User: The target is the transcriptional regulator MraZ from Phocaeicola vulgatus.

Target sequence: MRFLGNSEAKTDAKGRVFLPAVFRKQLQAASQECLILRKDTYQDCLVLYPENVWNEQMNELRCKLNRWNSRHQMIFRQFVSDVEVITLDGNGRFLIPKRYLKLAKIQQDVRFIGLDDTIEIWSKEIADKPFITPEDFGKELEEIMGTNNNVEIE

Starting minibinder sequence: SIASDNSFPVRQRARRLRRFLALQYAHLEIMVAKGKTREASAIARGYIRQLRKLLRRLLAQGQPQRYIRIVREFIRLYRRIA

A model of the two together, with the target as the first chain:
């Protein structure tokens, strides 16, 4: 299952929001009715996992968890301790609990961003930041890929 | 190998890479929607140059195909704006 693209949406006063139609259709085609919502560990965004993707990640983490790595156990506990099971209503909406809206700094306007097997929900204000220069884009690519960047070339 | 391409560290880095590229693509689409098409095009061309540089490095290093596919996918997407 593959999510790509982005869409704007607005939460209502209760925190309900429409899942963009392109993502709804992909979930329906894969017979995925439940989504898992969680706050990203490092970014000010929320992540929606199709249930099958979530289960695969949980199984993978369980296989890597052992008493030999206390950091993994700590990260795993944080990762699994605060999630919300989401179902779409008949209109294709779901509720984002207010605690998650606060954690992701969402007031009303959001941007959904497809990231292959997950969907991220960002505050539109955060997602719509001014562009970064091509030079800074290149630096970030080097940082992500772990290759030497300009400051670390020895 | 396929196992190397689908390992947990490779998938995690690929997720970070795709997140970054998708967010910048969304930003450029917003610029186009605001009528700043020429500015978005110039920036997209710059991003494509950086992605081609990365692609050459990944290929030279024999890096996992998962990264290469993502980079090629986003070069195609950014070309829509360029």
């Amino acid at each position: 299952m593959r999510f790509l693209g982005n869409s704007e949406a607005k939460t209502d006063a209760k925190g309900r929001v429409f899942l963009p139609a392109v993502f709804r259709k992909q979930l329906q085609a894969a017979s995925q009715e439940c989504l898992i919502l969680r706050k990203d560990t490092y970014q000010d965004c929320l992540v929606l996992y199709p249930e099958n993707v979530w289960n695969e990640q949980m199984n993978e983490l369980r296989c890597k968890l052992n008493r030999w790595n206390s950091r993994h156990q700590m990260i795993f506990r944080q990762f699994v301790s605060d999630v919300e099971v989401i179902t779409l209503d008949g209109n294709g909406r779901f509720l984002i609990p207010k605690r998650y809206l606060k954690l992701a700094k969402i007031q009303q306007d959001v941007r959904f961003i497809g990231l292959d097997d997950t969907i991220e929900i960002w505050s539109k204000e955060i997602a719509d930041k001014p562009f970064i220069t091509p030079e800074d884009f290149g630096k970030e690519l080097e940082e992500i890929m772990g290759t030497n960047n300009n400051v670390e070339i020895e | 190998s396929i196992a190397s391409d689908n390992s947990f560290p490779v998938r995690q880095r690929a997720r970070r890479l795709r997140r970054f590229l998708a967010l910048q693509y969304a930003h450029l689409e917003i610029m186009v929607a605001k009528g700043k098409t020429r500015e978005a095009s110039a920036i997209a061309r710059g991003y494509i140059r950086q992605l081609r540089k990365l692609l050459r490095r990944l290929l030279a290093q024999g890096q996992p195909q998962r990264y290469i596919r993502i980079v090629r996918e986003f070069i195609r997407l950014y070309r829509r704006i360029a």

Model: The structures and binding effects here, however plausible, are computed rather than measured.

User: Binder A33, in helix 1, makes no steady target contact. Does A to S at position 33 raise, lower or preserve binding?

Model: It is predicted to preserve it. Serine makes no steady contact either, so its hydroxyl probably has little to offer here.

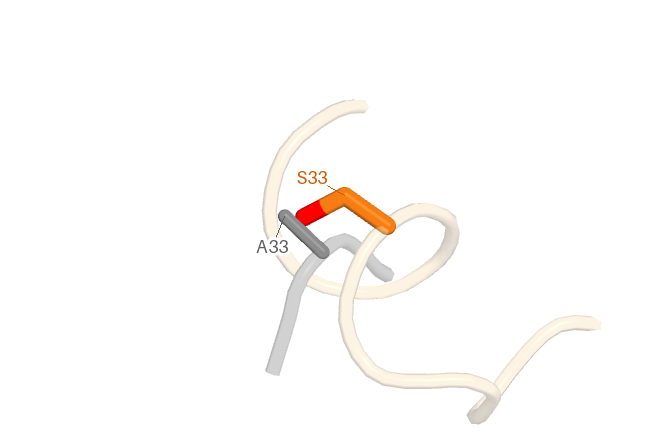
A to S at position 33, with no target residue near enough to draw; close-ups show old side chains gray, new ones orange and target residues blue. Throughout, dashed lines are the polar contacts of just the one model drawn; a bond that most other predictions lack is treated as absent in the text.

User: Binder R16, in helix 1, rests against target I144. Would you expect R to M at position 16 to destabilise the complex?

Model: No, predicted stability stays about the same. Methionine only grazes target I144 and V151, and binder E73 loses its salt bridge to target R2. Arginine seems dispensable here.

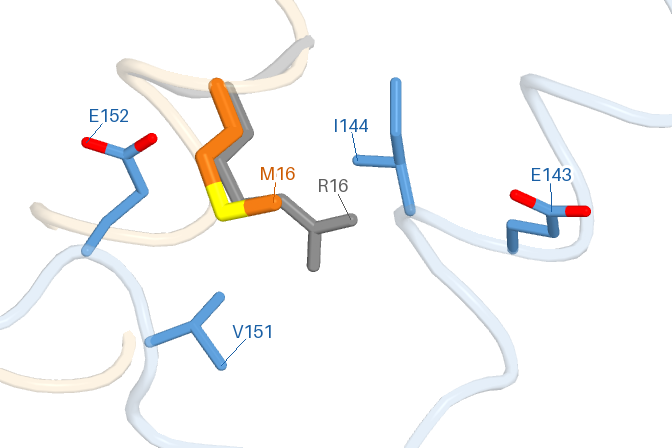
R to M at position 16, with target I144 and V151.

User: In helix 1, binder R18 touches target L115 and D116 near the like-charged R2, while binder F20 lies against target I132, F137, E140, L141 and I144. How would you classify R to I at position 18 with F to A at position 20?

Model: Predicted binding is essentially unchanged. Isoleucine keeps the L115 contact, while alanine just brushes E140 and I144. Relief of charge repulsion might offset the lost aromatic packing, but neither mutation appears alone.

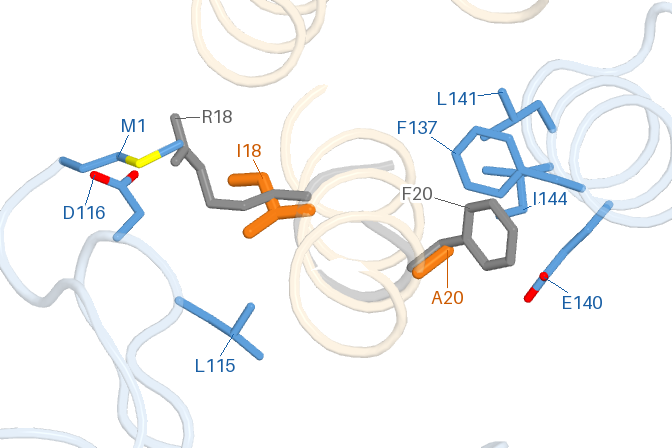
R to I at position 18 and F to A at position 20, with target L115, F137 and I144.

User: Binder I43, in helix 2, touches target F131. Which way does I to V at position 43 push binding?

Model: Predicted binding stays put. Valine still reaches F131, so the smaller branched side chain apparently suffices.

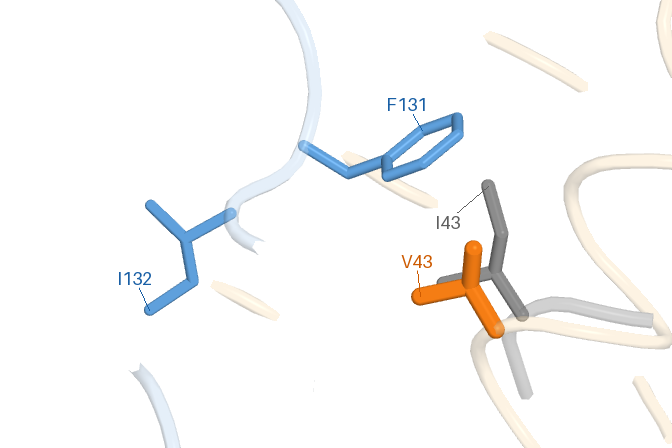
I to V at position 43, with target F131 and I132.

User: Binder F8, in helix 1, leans on target K64. True or false: F to N at position 8 strengthens binding.

Model: False; predicted binding hardly moves. Asparagine scarcely reaches K64, while binder V10 and R13 gain contacts with the target's tail, possibly compensating.

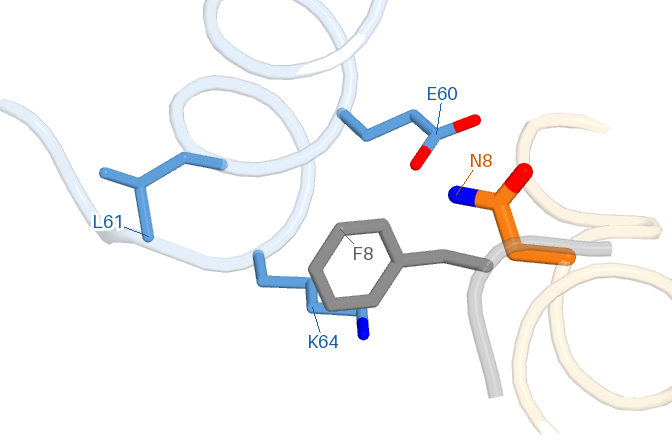
F to N at position 8, with target E60 and K64.

User: Binder I30, in helix 1, sits against target R111 and D128. Does I to E at position 30 raise, lower or preserve binding?

Model: It preserves predicted binding. Glutamate forms a salt bridge with R111 but approaches the negative target E8, so attraction and repulsion may cancel.

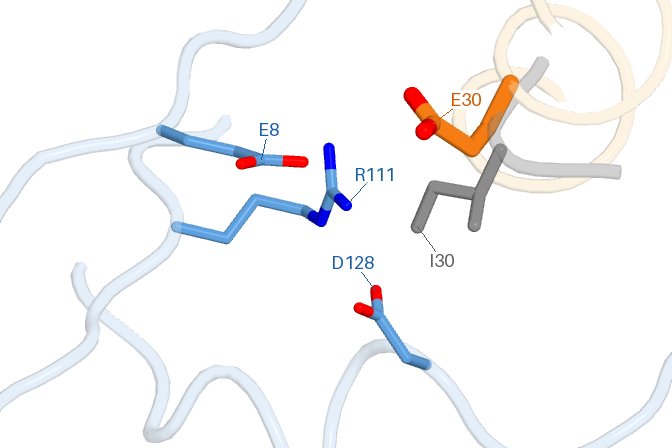
I to E at position 30, with target E8, R111 and D128.

User: Binder L17, in helix 1, meets target M145. Would L to M at position 17 destabilise the complex?

Model: No, modelled stability is similar. Methionine keeps that contact, plausibly because it is comparably hydrophobic, though binder L51 loses touch with target L141.

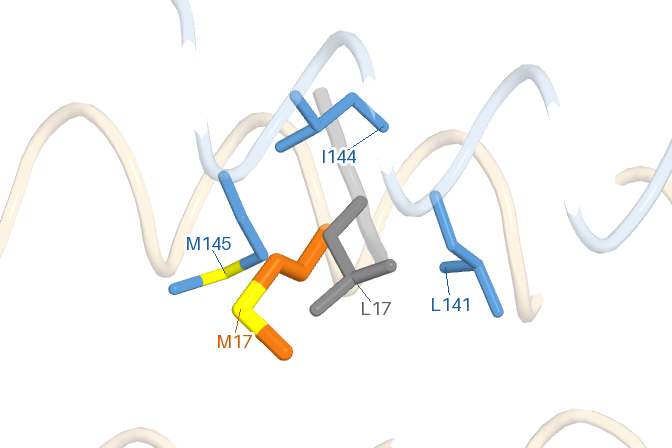
L to M at position 17, with target I144 and M145.

User: Binder R11, in helix 1, forms a salt bridge with target E60. How would you classify R to H at position 11?

Model: Binding is predicted to be about unchanged. Histidine finds no steady partner, suggesting the bridge contributes little.

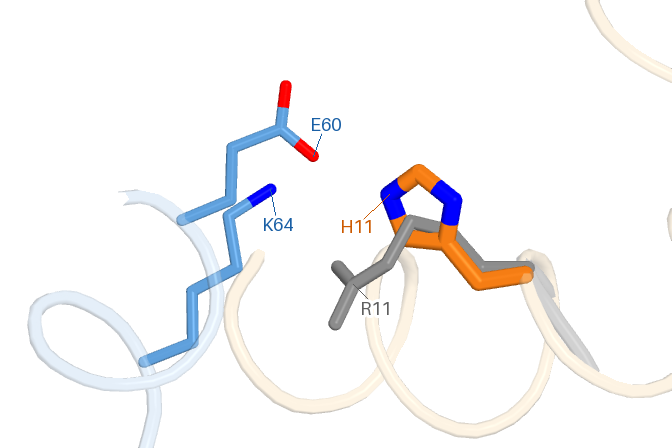
R to H at position 11, with target E60 and K64 and the old binder laid onto the new pose.

User: Binder Q50, in helix 2, touches target F137 and G138. Which way does Q to A at position 50 push binding?

Model: Nowhere much, in the prediction. Alanine still meets F137, so the amide seems unnecessary. The starting sequence remains the best design so far.

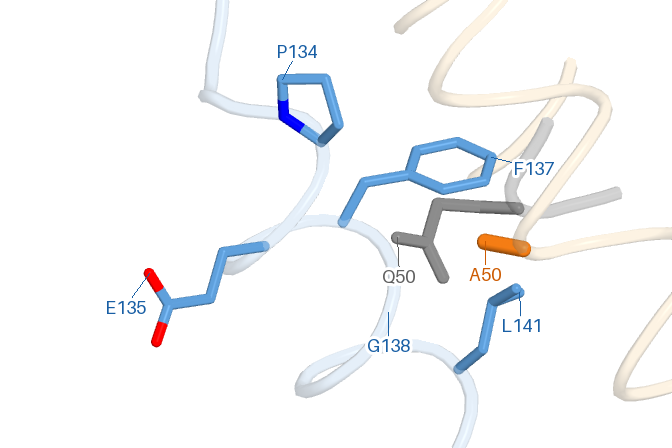
Q to A at position 50, with target F137 and G138.

User: In helix 1, binder L23 touches target I113 and A127, and binder E29 hydrogen-bonds to target N6. True or false: L to R at position 23 with E to Q at position 29 strengthens binding.

Model: True, predicted binding improves, and both mutations carry forward. R23 lies against target L115 and forms a salt bridge with E120, while Q29 only skims G5 and N6. Binder R19 leaves target D40 for a salt bridge with D117 and hydrogen bonds to T118 and the L115 backbone. Added positive charge plausibly suits this acidic patch, though the mutations' shares are unresolved.

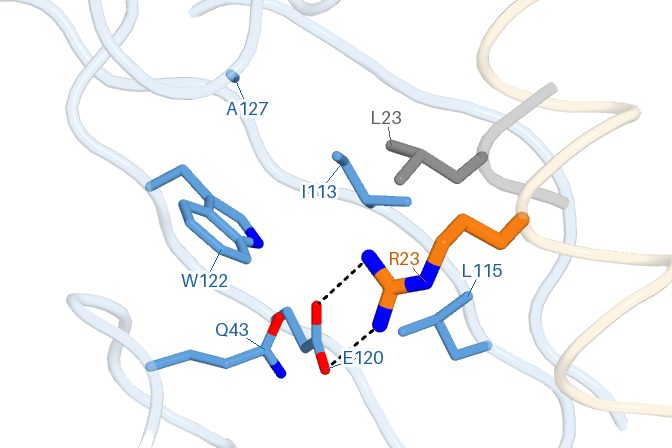
L to R at position 23, with target I113, L115 and E120.

User: In helix 2, binder Q50 touches target F137 and G138, and binder L54 touches target L141 and M145. Does Q to R at position 50 with L to W at position 54 raise, lower or preserve binding?

Model: It lowers predicted binding, so neither is kept. R50 hydrogen-bonds to the target's P134 backbone and W54 adds contact with E142, but binder R19 loses its links to target L115, D117 and T118. The bulkier pair may shift how the binder sits.

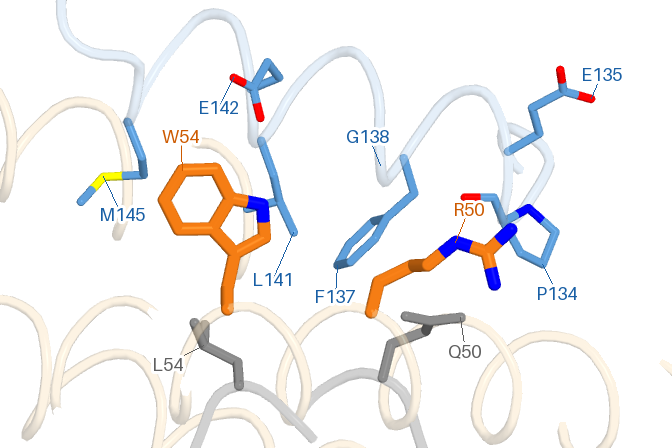
Q to R at position 50 and L to W at position 54, with target P134, L141 and E142.

User: In helix 1, binder R18 now pairs with target D116, still near R2, and binder K34 pairs with target D128. Would R to Q at position 18 with K to R at position 34 destabilise the complex?

Model: Yes, the predicted destabilisation is large, and both are dropped. Q18 touches D116 without a salt bridge. R34 keeps its bridge but approaches the positive target R111, and binder R19 loses its hydrogen bonds. Either mutation could be responsible, especially as an earlier variant tolerates losing R18.

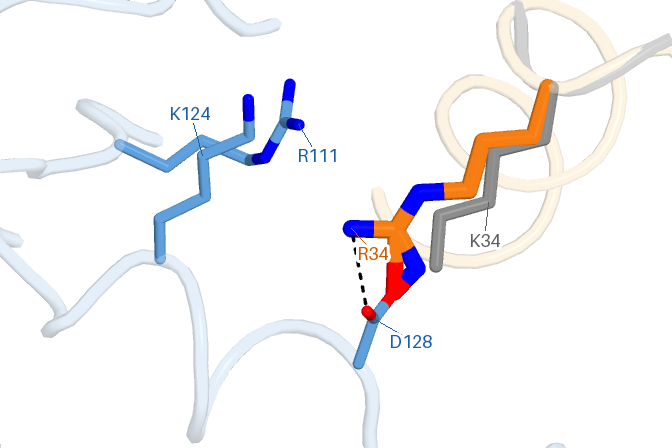
K to R at position 34, with target R111 and D128.

User: Binder R23 contacts target L115 and E120. How would you classify R to S at position 23?

Model: Predicted binding is decreased, so arginine stays. Serine hardly reaches L115, the E120 bridge disappears, and binder R19 again loses its hydrogen bonds. Arginine's length and charge probably help hold this region together.

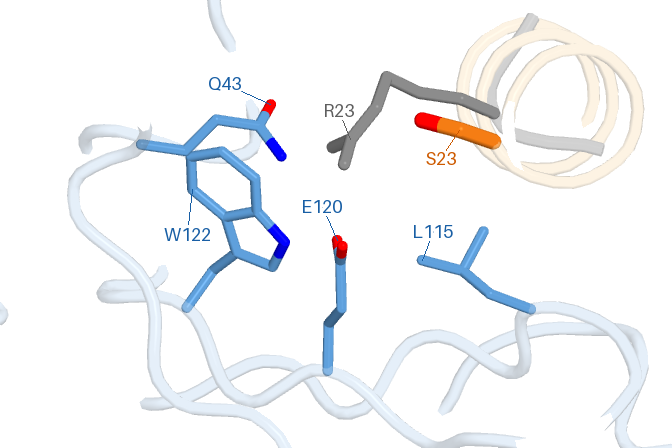
R to S at position 23, with target L115 and E120.

User: Binder H27, in helix 1, now only grazes target A127. Which way does H to Q at position 27 push binding?

Model: Upward, in the prediction, making this the best design so far. Glutamine lightly touches target I113, A127 and K129. Binder A26 gains contact with target G5, while binder R19 loses a bridge to E120. These contacts do not clearly explain the gain.

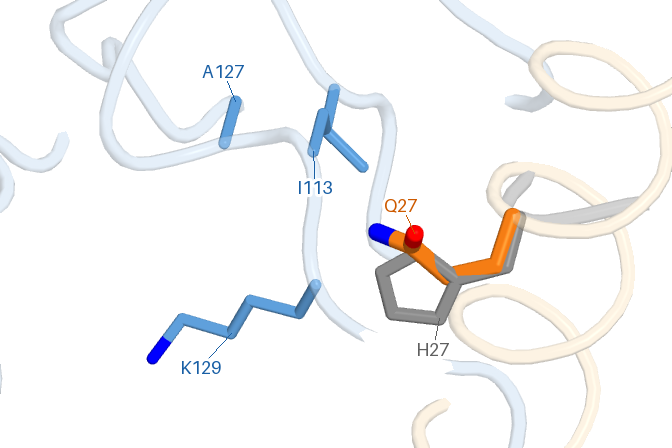
H to Q at position 27, with target I113, A127 and K129.

User: In helix 1, binder R15 and R19 form salt bridges with target D117, and R19 also hydrogen-bonds to target T118 and the L115 backbone. True or false: R to N at position 15 with R to L at position 19 strengthens binding.

Model: False; predicted binding is far weaker, and neither is kept. N15 has no steady contact and L19 merely brushes target Q43. Stripping positive charge and hydrogen bonds from this acidic loop is the likely cause, though the two mutations cannot be separated.

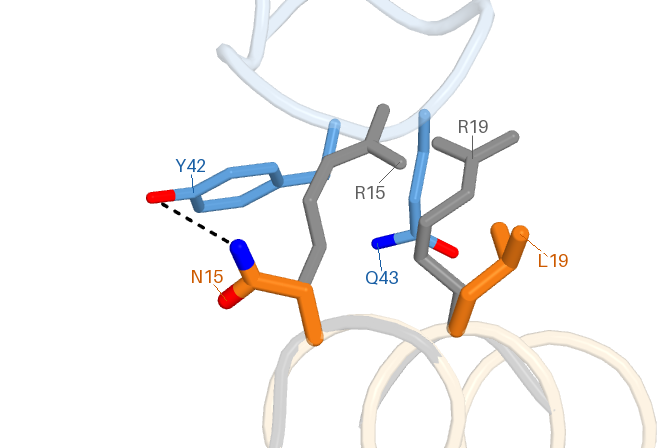
R to N at position 15 and R to L at position 19, with target Y42 and Q43 and the old binder laid onto the new pose.

User: Binder L21, in helix 1, rests on target F137. Does L to F at position 21 raise, lower or preserve binding?

Model: It raises predicted binding and is kept. Phenylalanine reaches both F137 and L141, probably filling this hydrophobic patch better, although binder L51 loses its L141 contact. Binder Q12 and R13 also gain hydrogen bonds to target E60 and the T147 backbone, respectively.

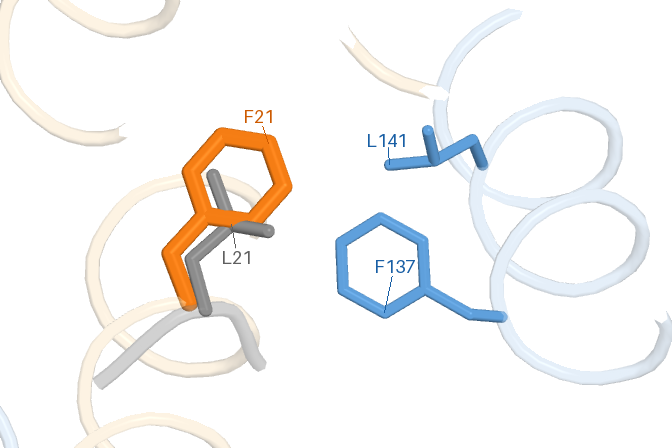
L to F at position 21, with target F137 and L141.

User: Which design is best overall, and what does this target want?

Model: The variant combining F21, R23, Q27 and Q29 is best, with a confidently modelled interface and far better predicted binding than the start.

Final sequence: SIASDNSFPVRQRARRLRRFFARQYAQLQIMVAKGKTREASAIARGYIRQLRKLLRRLLAQGQPQRYIRIVREFIRLYRRIA

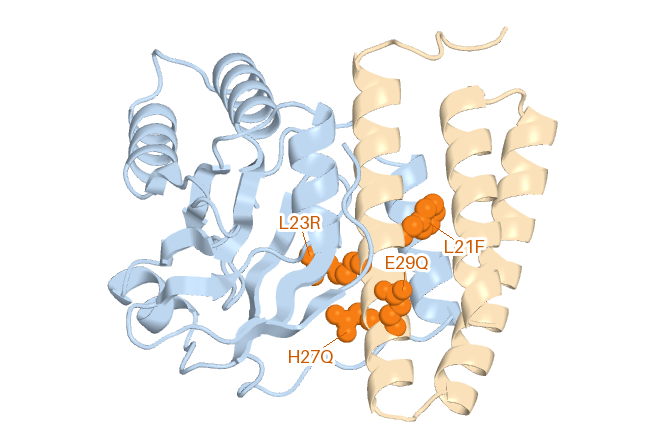
The final complex, with the target pale blue, the binder pale orange and side chains differing from the start as orange spheres.

The predictions favor long, positive side chains at binder positions 15, 19 and 23, facing target D117 and E120, with the clearest individual evidence for R23. They also favor hydrophobic cover over target F137, L141, I144 and M145, notably from phenylalanine at binder position 21, supported by L17, F20, Y47 and L54. Glutamine is preferred to histidine at 27. Binder positions 8, 11, 16, 17, 30, 33, 43 and 50 tolerate the single substitutions tried.

The predictions argue against serine at 23, removing the arginines at 15 and 19 together, and pairing R50 with W54 or Q18 with R34. Every variant with weaker predicted binding loses the hydrogen bonds from binder position 19 to target L115 and T118, so these look worth protecting.